# Antibody variants against a winged helix-turn-helix regulator

The target was a winged helix-turn-helix transcriptional regulator from Pseudonocardiaceae.

Target sequence: MSSEAAGLAAYERVAASIRAAVASGELGPGSRLPGNRDLAQQHGVSLPTLQKAVALLQEEGWLVPRASVGVYVSDDPPKDRPAVTLSDLRRAVVELRTAVSVIEERLDRLEGESNG

Starting antibody Fv, numbered sequentially along each chain: VH: QVQLVESGGGVVRPGRSLRLSCAASGFTFEFTYMNWVRQAPGKGLEWVAYIAQSSDYIYYRDSVKGRFTISRDDSKNTLYLQMNSLRTEDTAVYYCARFGQIDIPNGFDINVMDVWGLGTTVTVSS VL: DIVMTQSPLSLSVTPGEPASISCRSSQSLLHEDGENRLDWYLQKPGHSPQLLIYLASERFSGVPDRFSGSGSGTEYTLKISRVEAEDVGVYYCMQVLHDPLTFGQGTKLEIK

Predicted starting complex, target first:
């Protein structure tokens, strides 16, 4: 008999349910999610399981967090898989340039010490 | 108990870089939004940046955008601020602060800066 | 950017007497959910800031009931009904509705 990975499947099932609600229009673009505790009750899961599902959906681009006002459904949610946006690429490029700059400074120090 | 400890401050010349770290303990860091706030000597508080529980959602004040990079390593419970092209006006004590969630019955989650570190001092001078 | 303007910038109070600090924002901080996204912080001398009030009027856990917040839209007030020596420090309002998040310039409270 196949057994399900119950721990992993729980947060994945919650994430799938929320994606379906977004796709069906039950959760419209720009709408705000209920608080995490209320949402966990609605899905019959623990708070940590719900938080993990919400984190996954944020990484995938379905949900957008906004400071102290809450978590919102993306205005342009993914169809099948999260897409890499121009904004995501710009963030990645900035982070890479920063890391390269740090590495270059470290190499300069090391090369300076070796030459001195 | 909930604790935040900053490190990595120091004295540097303009145009140089520093990386600040904030070690977190006593709460579920990976689900918590994190902030950097700074305070120049004798001045008021100035918000710098925050990062959501996903590293894809990052917000900066305009004066640091393109120079500073906020990041997090959830496996180490650590928040970072990479500060490049430092200017004298970046001289400040830098605090990390978490966005703790306030559970409003029958409402929406809100986030407040309920726990702050002690700060780390950055001095940018010739 | 939302400008947060506090008044007065400095306040000297006799112990046991009330104190009042005003905070004005350049735009409304009222969210469509009916709550004002205005927080108050206290920074005691030599310490990190600490949260006092959130949502304009809600006291944070452990904050004495002599502290109260009020206001809506663009005008907010922090009141201390009876100032004590431990209340010395700099008080900041902060708006948390609009990016970038912004603080007021601070109000220094001293004891006469």
């Amino acid at each position: 008999m196949s057994s399900e990975a119950a721990g992993l499947a729980a947060y994945e099932r919650v994430a799938a349910s929320i994606r379906a609600a977004v796709a069906s229009g039950e959760l419209g673009p720009g709408s705000r999610l209920p608080g995490n505790r209320d949402l966990a009750q609605q899905h019959g899961v623990s708070l940590p399981t719900l938080q993990k599902a919400v984190a996954l959906l944020q990484e995938e681009g379905w949900l957008v967090p906004r400071a102290s006002v809450g978590v919102y459904v993306s205005d342009d949610p993914p169809k099948d898989r999260p897409a890499v946006t121009l904004s995501d690429l710009r963030r990645a490029v900035v982070e890479l340039r920063t890391a390269v700059s740090v590495i270059e400074e470290r190499l300069d120090r090391l090369e300076g010490e070796s030459n001195g | 108990q909930v604790q935040l400890v900053e490190s990595g401050g120091g004295v540097v010349r303009p145009g140089r870089s520093l990386r600040l770290s904030c070690a977190a303990s006593g709460f579920t860091f990976e689900f918590t939004y994190m902030n950097w706030v700074r305070q120049a000597p004798g001045k008021g508080l100035e918000w710098v940046a925050y990062i959501a529980q996903s590293s894809d959602y990052i917000y900066y004040r305009d004066s640091v955008k393109g120079r500073f990079t906020i990041s997090r390593d959830d496996s180490k419970n650590t928040l970072y601020l990479q500060m490049n092209s430092l200017r004298t006006e970046d001289t400040a004590v830098y605090y990390c602060a978490r966005f703790g969630q306030i559970d409003i019955p029958n409402g929406f989650d809100i986030n407040v800066m309920d726990v702050w570190g002690l700060g780390t001092t950055v001095t940018v001078s010739s | 950017d939302i400008v947060m303007t506090q008044s007065p910038l400095s306040l000297s109070v006799t112990p046991g007497e009330p104190a009042s600090i005003s905070c004005r924002s350049s735009q409304s901080l009222l969210h469509e959910d009916g709550e004002n996204r205005l927080d108050w912080y206290l920074q005691k001398p030599g310490h990190s800031p600490q949260l006092l009030i959130y949502l304009a009027s809600e006291r944070f856990s452990g904050v004495p009931d002599r502290f109260s917040g009020s206001g809506s839209g663009t005008e907010y007030t922090l009141k201390i009904s009876r100032v004590e020596a431990e209340d010395v420090g700099v008080y900041y309002c902060m708006q948390v509705l609009h990016d970038p998040l912004t603080f007021g310039q601070g109000t220094k409270l001293e004891i006469k």

All structures and outcomes below were computed predictions, not measurements.

## 1. VH Q101Y

Predicted binding improved after VH Q101Y, and this design replaced the start as the running best. In CDR-H3, the glutamine had only grazed target N36, whereas the larger tyrosine lightly touched target N36, R37 and L47.

Elsewhere, VH N111 shifted its hydrogen bonding from target A67 to S68, and VL H31 gained a hydrogen bond to the backbone of target V69. Target R32 lost its salt bridge with VL D33 but was relieved of the nearby positive charge of VL R37. The benefit may have owed as much to these rearrangements as to the ring's own contacts.

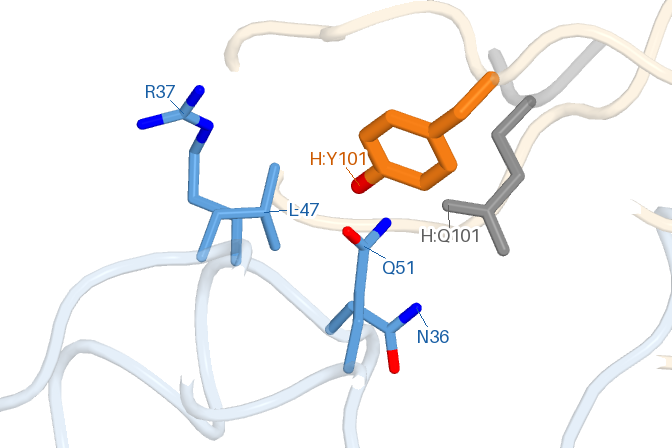
VH Q101Y, with the old side chain in gray, the new one in orange, and target N36, R37, L47 and Q51 in blue. Each close-up shows one of several predicted models, with close polar atoms joined by dashes; the discussion ignores those that don't recur across predictions.

## 2. VH F31D

With VH F31D in place, the binder was predicted to fall far short of the running best. The CDR-H1 phenylalanine had rested against K52 in a target helix, and the variant could not be placed on the target with confidence. Although aspartate might seem a natural partner for lysine, the result suggested that packing against the lysine's hydrocarbon stem mattered more than pairing with its charge.

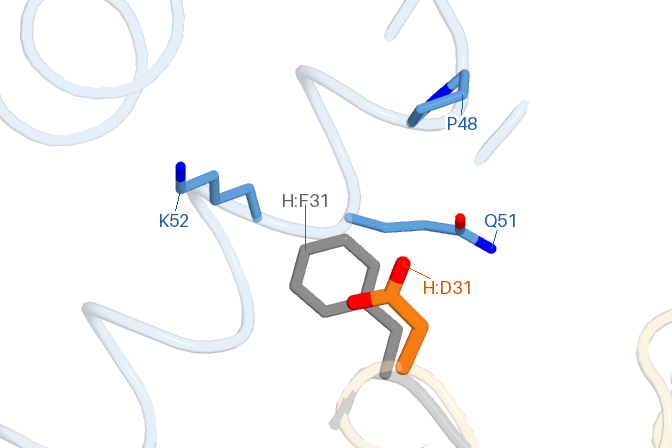
VH F31D laid onto the earlier design's pose, beside target P48, Q51 and K52.

## 3. VH D109S + VL H31D

With VH D109S + VL H31D, the modelled binder engaged the target far worse than the running best did. VH D109 in CDR-H3 had lain against target G35 and N36, hydrogen bonding to the latter's backbone. VL H31 in CDR-L1 had contacted target R32 and V69, also bonding to the latter's backbone. No reliable binding arrangement emerged. The smaller side chains may have given up this close fit, but their effects could not be separated.

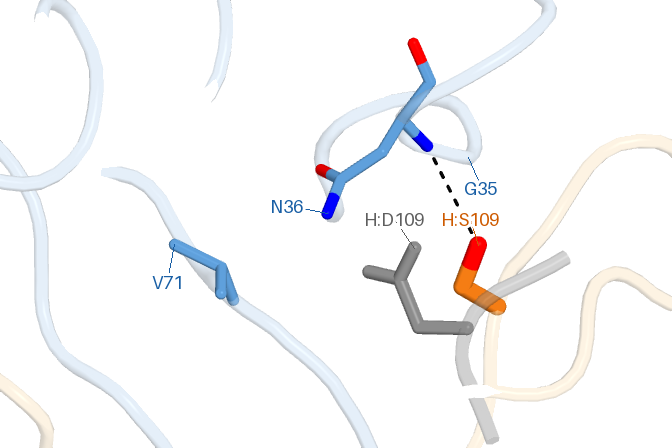
VH D109S with target G35, N36 and V71.

## 4. VH N106Y + VH N111E

Under VH N106Y + VH N111E, both in CDR-H3, predicted affinity moved below that of the running best. VH position 106 only brushed target D38 with either side chain. At VH position 111, glutamate kept the hydrogen bonds to target S68 but lost the asparagine's packing against target A67. A longer, charged residue may have fitted this target loop less well, although neither substitution was tested alone.

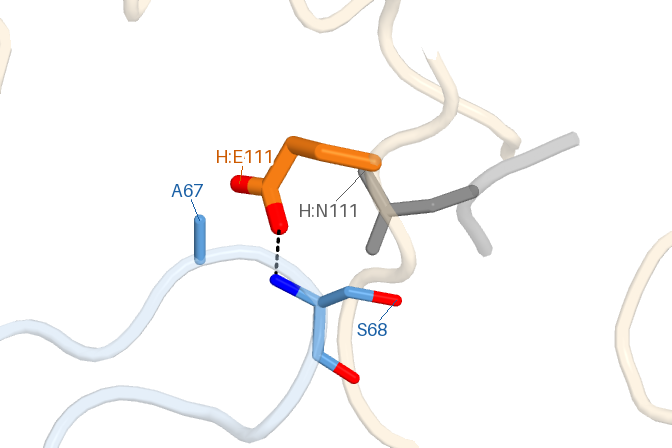
VH N111E with target A67 and S68.

## 5. VH D56N + VH D103Q

The binder was modified through VH D56N + VH D103Q, and its computed affinity fell far below that of the running best. VH D56 in CDR-H2 had scarcely reached target E59, while VH D103 in CDR-H3 had formed a salt bridge with target R37. The variant had no dependable placement. Neutral glutamine cannot supply that charge pair, which made VH D103Q the likelier, though unproven, cause.

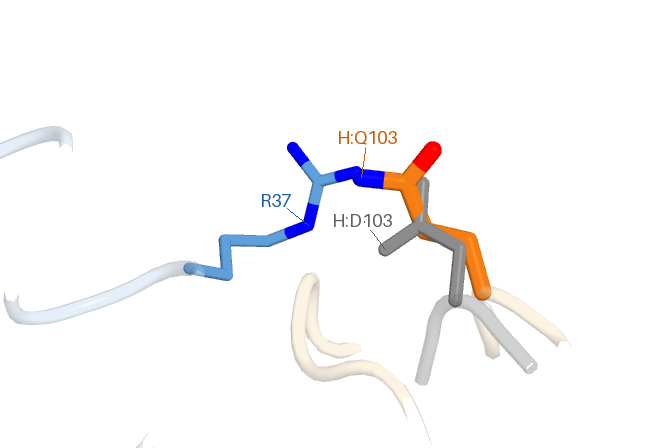
VH D103Q laid onto the earlier design's pose, beside target R37.

## 6. VL R37Q + VL V96L

Introducing VL R37Q + VL V96L gave much looser predicted binding than the running best. VL R37 in CDR-L1 and VL V96 in CDR-L3 had both pressed against target S68, and the arginine had hydrogen bonded to its backbone. Glutamine may have lacked the reach, or leucine may have crowded the loop, but the modelled complex was too uncertain to tell.

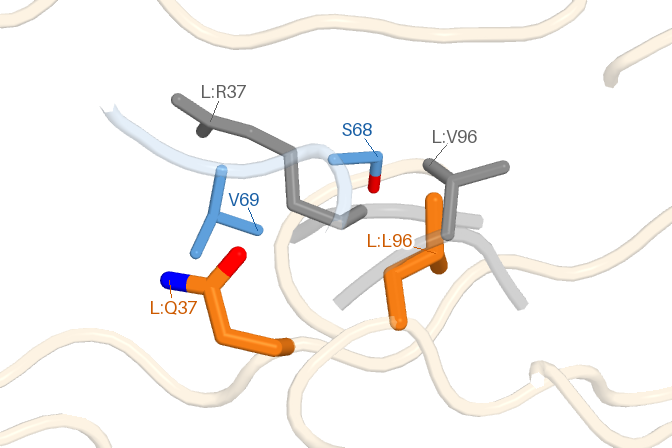
VL R37Q + VL V96L with target S68 and V69.

## 7. VL E32Q

Predicted binding after VL E32Q was greatly reduced from the running best. This CDR-L1 glutamate had packed against target R32 and formed a salt bridge with it, and the variant found no convincing position on the target. Because glutamine keeps nearly the same shape while removing the charge, the comparison pointed to a need for negative charge beside target R32.

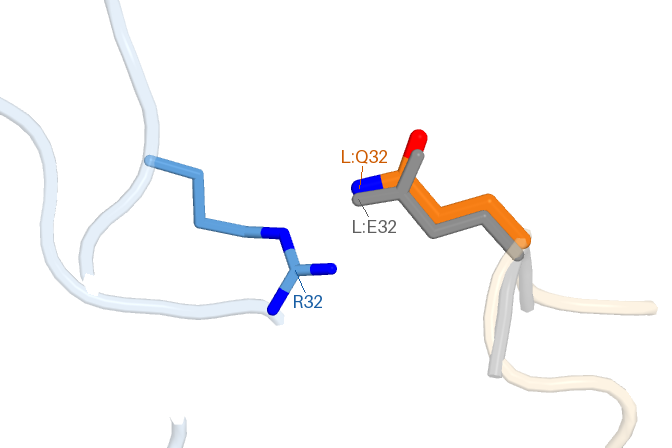
VL E32Q laid onto the earlier design's pose, beside target R32.

## 8. VL E32Q + VL H98Q

With VL E32Q + VL H98Q in place, the binder was predicted to underperform the running best by a wide margin. The charge partnering target R32 was again removed, while VL H98 in CDR-L3 had only skimmed target R66. Placement was again uncertain. Since VL E32Q alone had caused a large loss, this design showed only that VL H98Q did not rescue it.

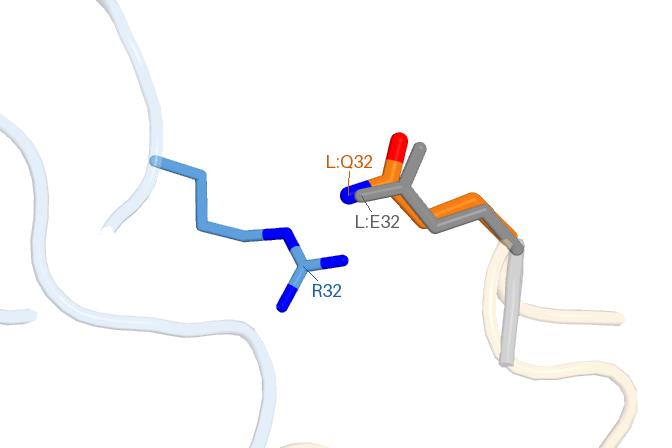
VL E32Q from the paired variant, laid onto the earlier design's pose beside target R32.

## 9. VH D56K + VL R37F

With VH D56K + VL R37F, the modelled binder engaged the target better than the running best did, and both substitutions were carried forward. VH D56 had lightly touched target E59, a like charge. Lysine brushed target Q58, E59, E60 and G61, plausibly suiting this acidic helix end. VL F37 gave up the arginine's hydrogen bond but extended its packing from target S68 to V69.

New hydrogen bonds joined VH Y33 to target Q58, VH S54 to target E59, and the backbones of VH G107 and target G35. VH Y33 and VH N111 lost their packing against target A67, and VH N111 lost a bond to the backbone of target S68. The net gain could be credited only to the pair.

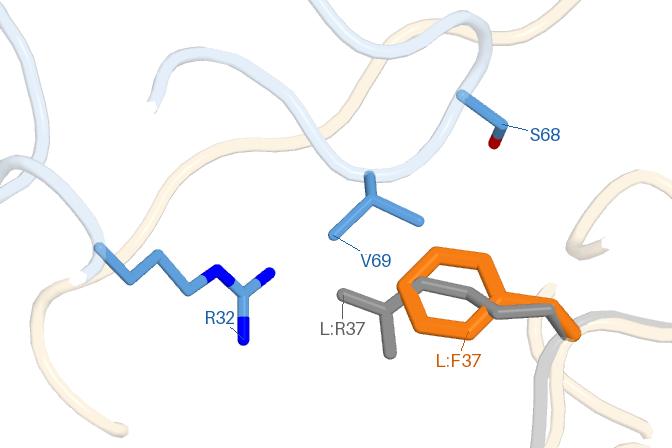
VL R37F with target R32, S68 and V69, the old binder laid onto the new pose.

## 10. VH Y57L + VH F99W

Under VH Y57L + VH F99W, computed affinity dropped steeply from the running best. VH Y57 in CDR-H2 had spanned target Q58, V64 and P65, and leucine no longer reached the valine. In CDR-H3, tryptophan kept the phenylalanine's contact with target A67 and added target S68. The VH D109 backbone gained a hydrogen bond to target R32, while VL H31 stopped packing against target V69. Either poorer coverage of the target strand or the tryptophan's bulk could have outweighed the added contacts.

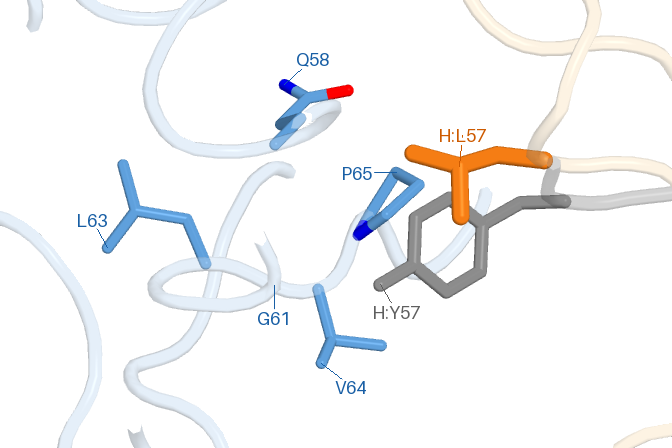
VH Y57L with target Q58, G61, L63, V64 and P65.

## 11. VH Q53P

The running best was modified through VH Q53P, and its predicted affinity fell sharply. The CDR-H2 glutamine had lain against A55 and Q58 on a target helix. Proline made no lasting contact, and the hydrogen bond from VH Y33 to target Q58 also disappeared. Proline lacks a polar side chain and restricts the backbone, so it may have disturbed both the direct contact and its surroundings.

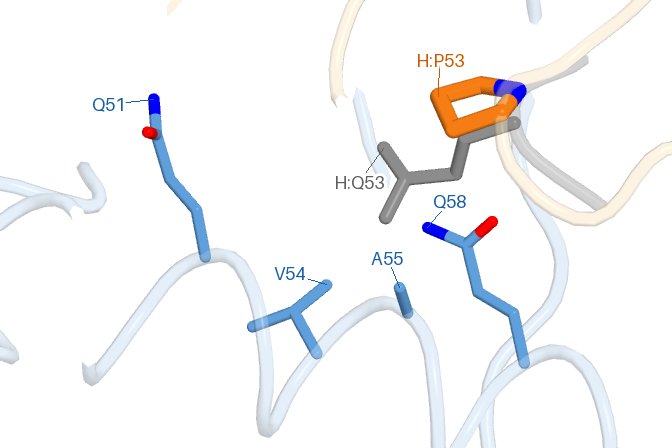
VH Q53P with target Q51, V54, A55 and Q58.

## 12. VH F99H + VL F37L

Introducing VH F99H + VL F37L gave far looser modelled binding than the running best. Histidine traded packing against target A67 for a hydrogen bond to target S68. Leucine kept contact with target V69 but lost target S68. VH D109 gained packing against target N36 and a backbone hydrogen bond to target R32, while VL H31 lost its packing against target V69. The new contacts apparently did not replace the phenyl rings' coverage of this loop, though each ring's share remained unknown.

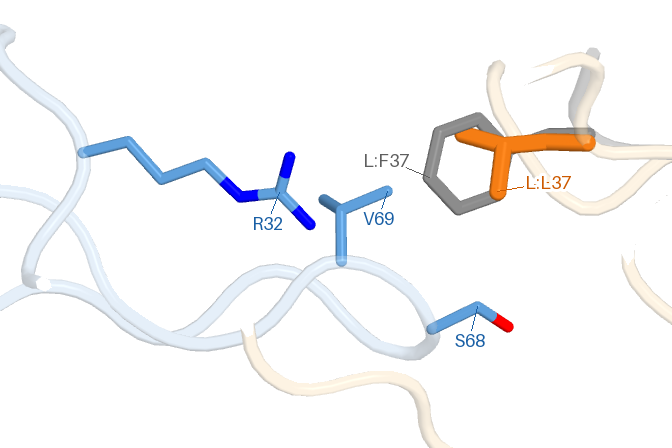
VL F37L with target R32, S68 and V69.

## 13. VH Q53S + VH D109T

Predicted binding improved after VH Q53S + VH D109T, and this design became the running best. Serine exchanged the glutamine's packing against target A55 and Q58 for a hydrogen bond to the latter. Threonine kept the aspartate's contact with target G35 and its hydrogen bond to the backbone of target N36, and also packed against that asparagine.

A negative charge therefore seemed unnecessary at VH position 109, where threonine offered a hydroxyl for bonding and a methyl group for packing. Either substitution, or both, could have produced the gain.

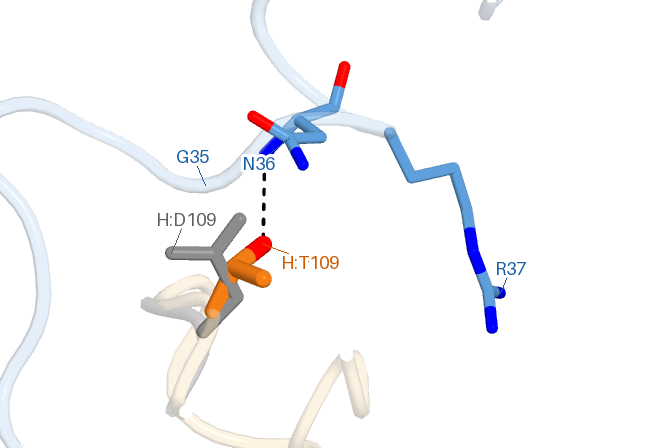
VH D109T with target G35, N36 and R37.

## 14. VH Y59N + VH D103P

With VH Y59N + VH D103P in place, the binder was predicted to trail far behind the running best. VH Y59 in CDR-H2 had only glanced off target V64 and P65, and asparagine held no steady contact. Proline lost the aspartate's salt bridge and nearly all contact with target R37, while VH T109 stopped packing against target G35 and N36. As in design 5, the lost salt bridge was a plausible cause, though a reshaped CDR-H3 or the other substitution could have contributed.

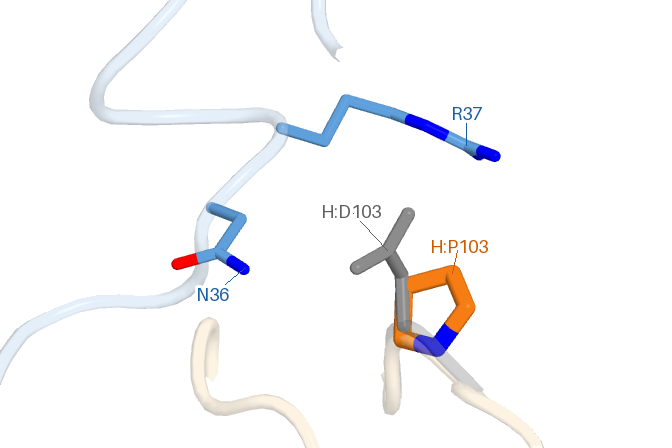
VH D103P with target N36 and R37.

## 15. VH F31A + VH T109A

With VH F31A + VH T109A, predicted engagement of the target was far worse than for the running best. VH A31 still reached target Q51 but lost target K52. VH A109 bonded to target R32 through its backbone but lost the threonine's hold on target G35 and N36. VH Y101 gained packing and a hydrogen bond at target N36, while target R32 lost its packing with VL H31 and its salt bridge with VL E35. Alanine was probably too small at one or both positions.

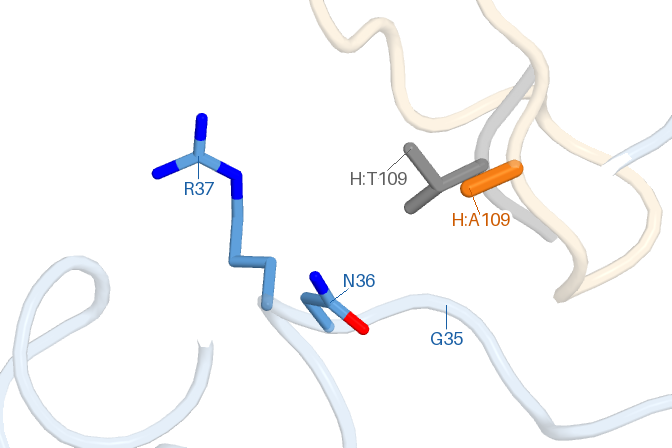
VH T109A with target G35, N36 and R37.

## The overall best design

Design 13 was the overall best and was predicted to bind far better than the start. It carried VH Q53S + VH D56K + VH Q101Y + VH D109T + VL R37F.

Final sequence: VH: QVQLVESGGGVVRPGRSLRLSCAASGFTFEFTYMNWVRQAPGKGLEWVAYIASSSKYIYYRDSVKGRFTISRDDSKNTLYLQMNSLRTEDTAVYYCARFGYIDIPNGFTINVMDVWGLGTTVTVSS VL: DIVMTQSPLSLSVTPGEPASISCRSSQSLLHEDGENFLDWYLQKPGHSPQLLIYLASERFSGVPDRFSGSGSGTEYTLKISRVEAEDVGVYYCMQVLHDPLTFGQGTKLEIK

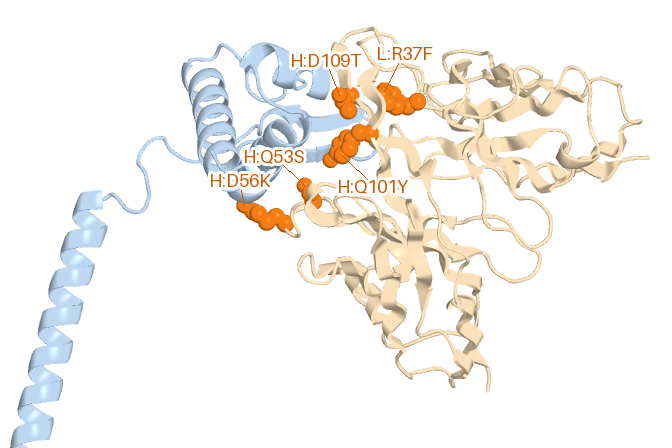
The whole final complex, with the target in pale blue, the binder in pale orange, and side chains that differ from the start as orange spheres.

## What the predictions favored

At the target's arginines, the predictions favored acidic partners. VH D103 paired with target R37, and CDR-L1 supplied acids to target R32. VL E32 did so when it was tested, while VL D33 and VL E35 formed the salt bridges in the final model.

For packing, they favored aromatic rings: VH F31 against target Q51 and K52, VH Y57 across target Q58, V64 and P65, and VH F99 and VL F37 around target A67 to V69. Tyrosine was also preferred to glutamine at VH position 101, despite its light contact. VH Y33, VH Y50 and VH F108 contributed further contacts but were never varied.

Small hydroxyl side chains appeared to suit VH position 53, facing target Q58, and VH position 109, where threonine both packed and hydrogen bonded at target N36. Lysine at VH position 56 appeared to suit the acidic patch around target E59.

The clearest changes to avoid, each tested alone, were aspartate at VH position 31, proline at VH position 53 and neutralizing VL E32. Paired substitutions also argued, less specifically, against removing the charge of VH D103, shrinking the contacting rings, or lengthening VH N111 and VL V96 beside target S68.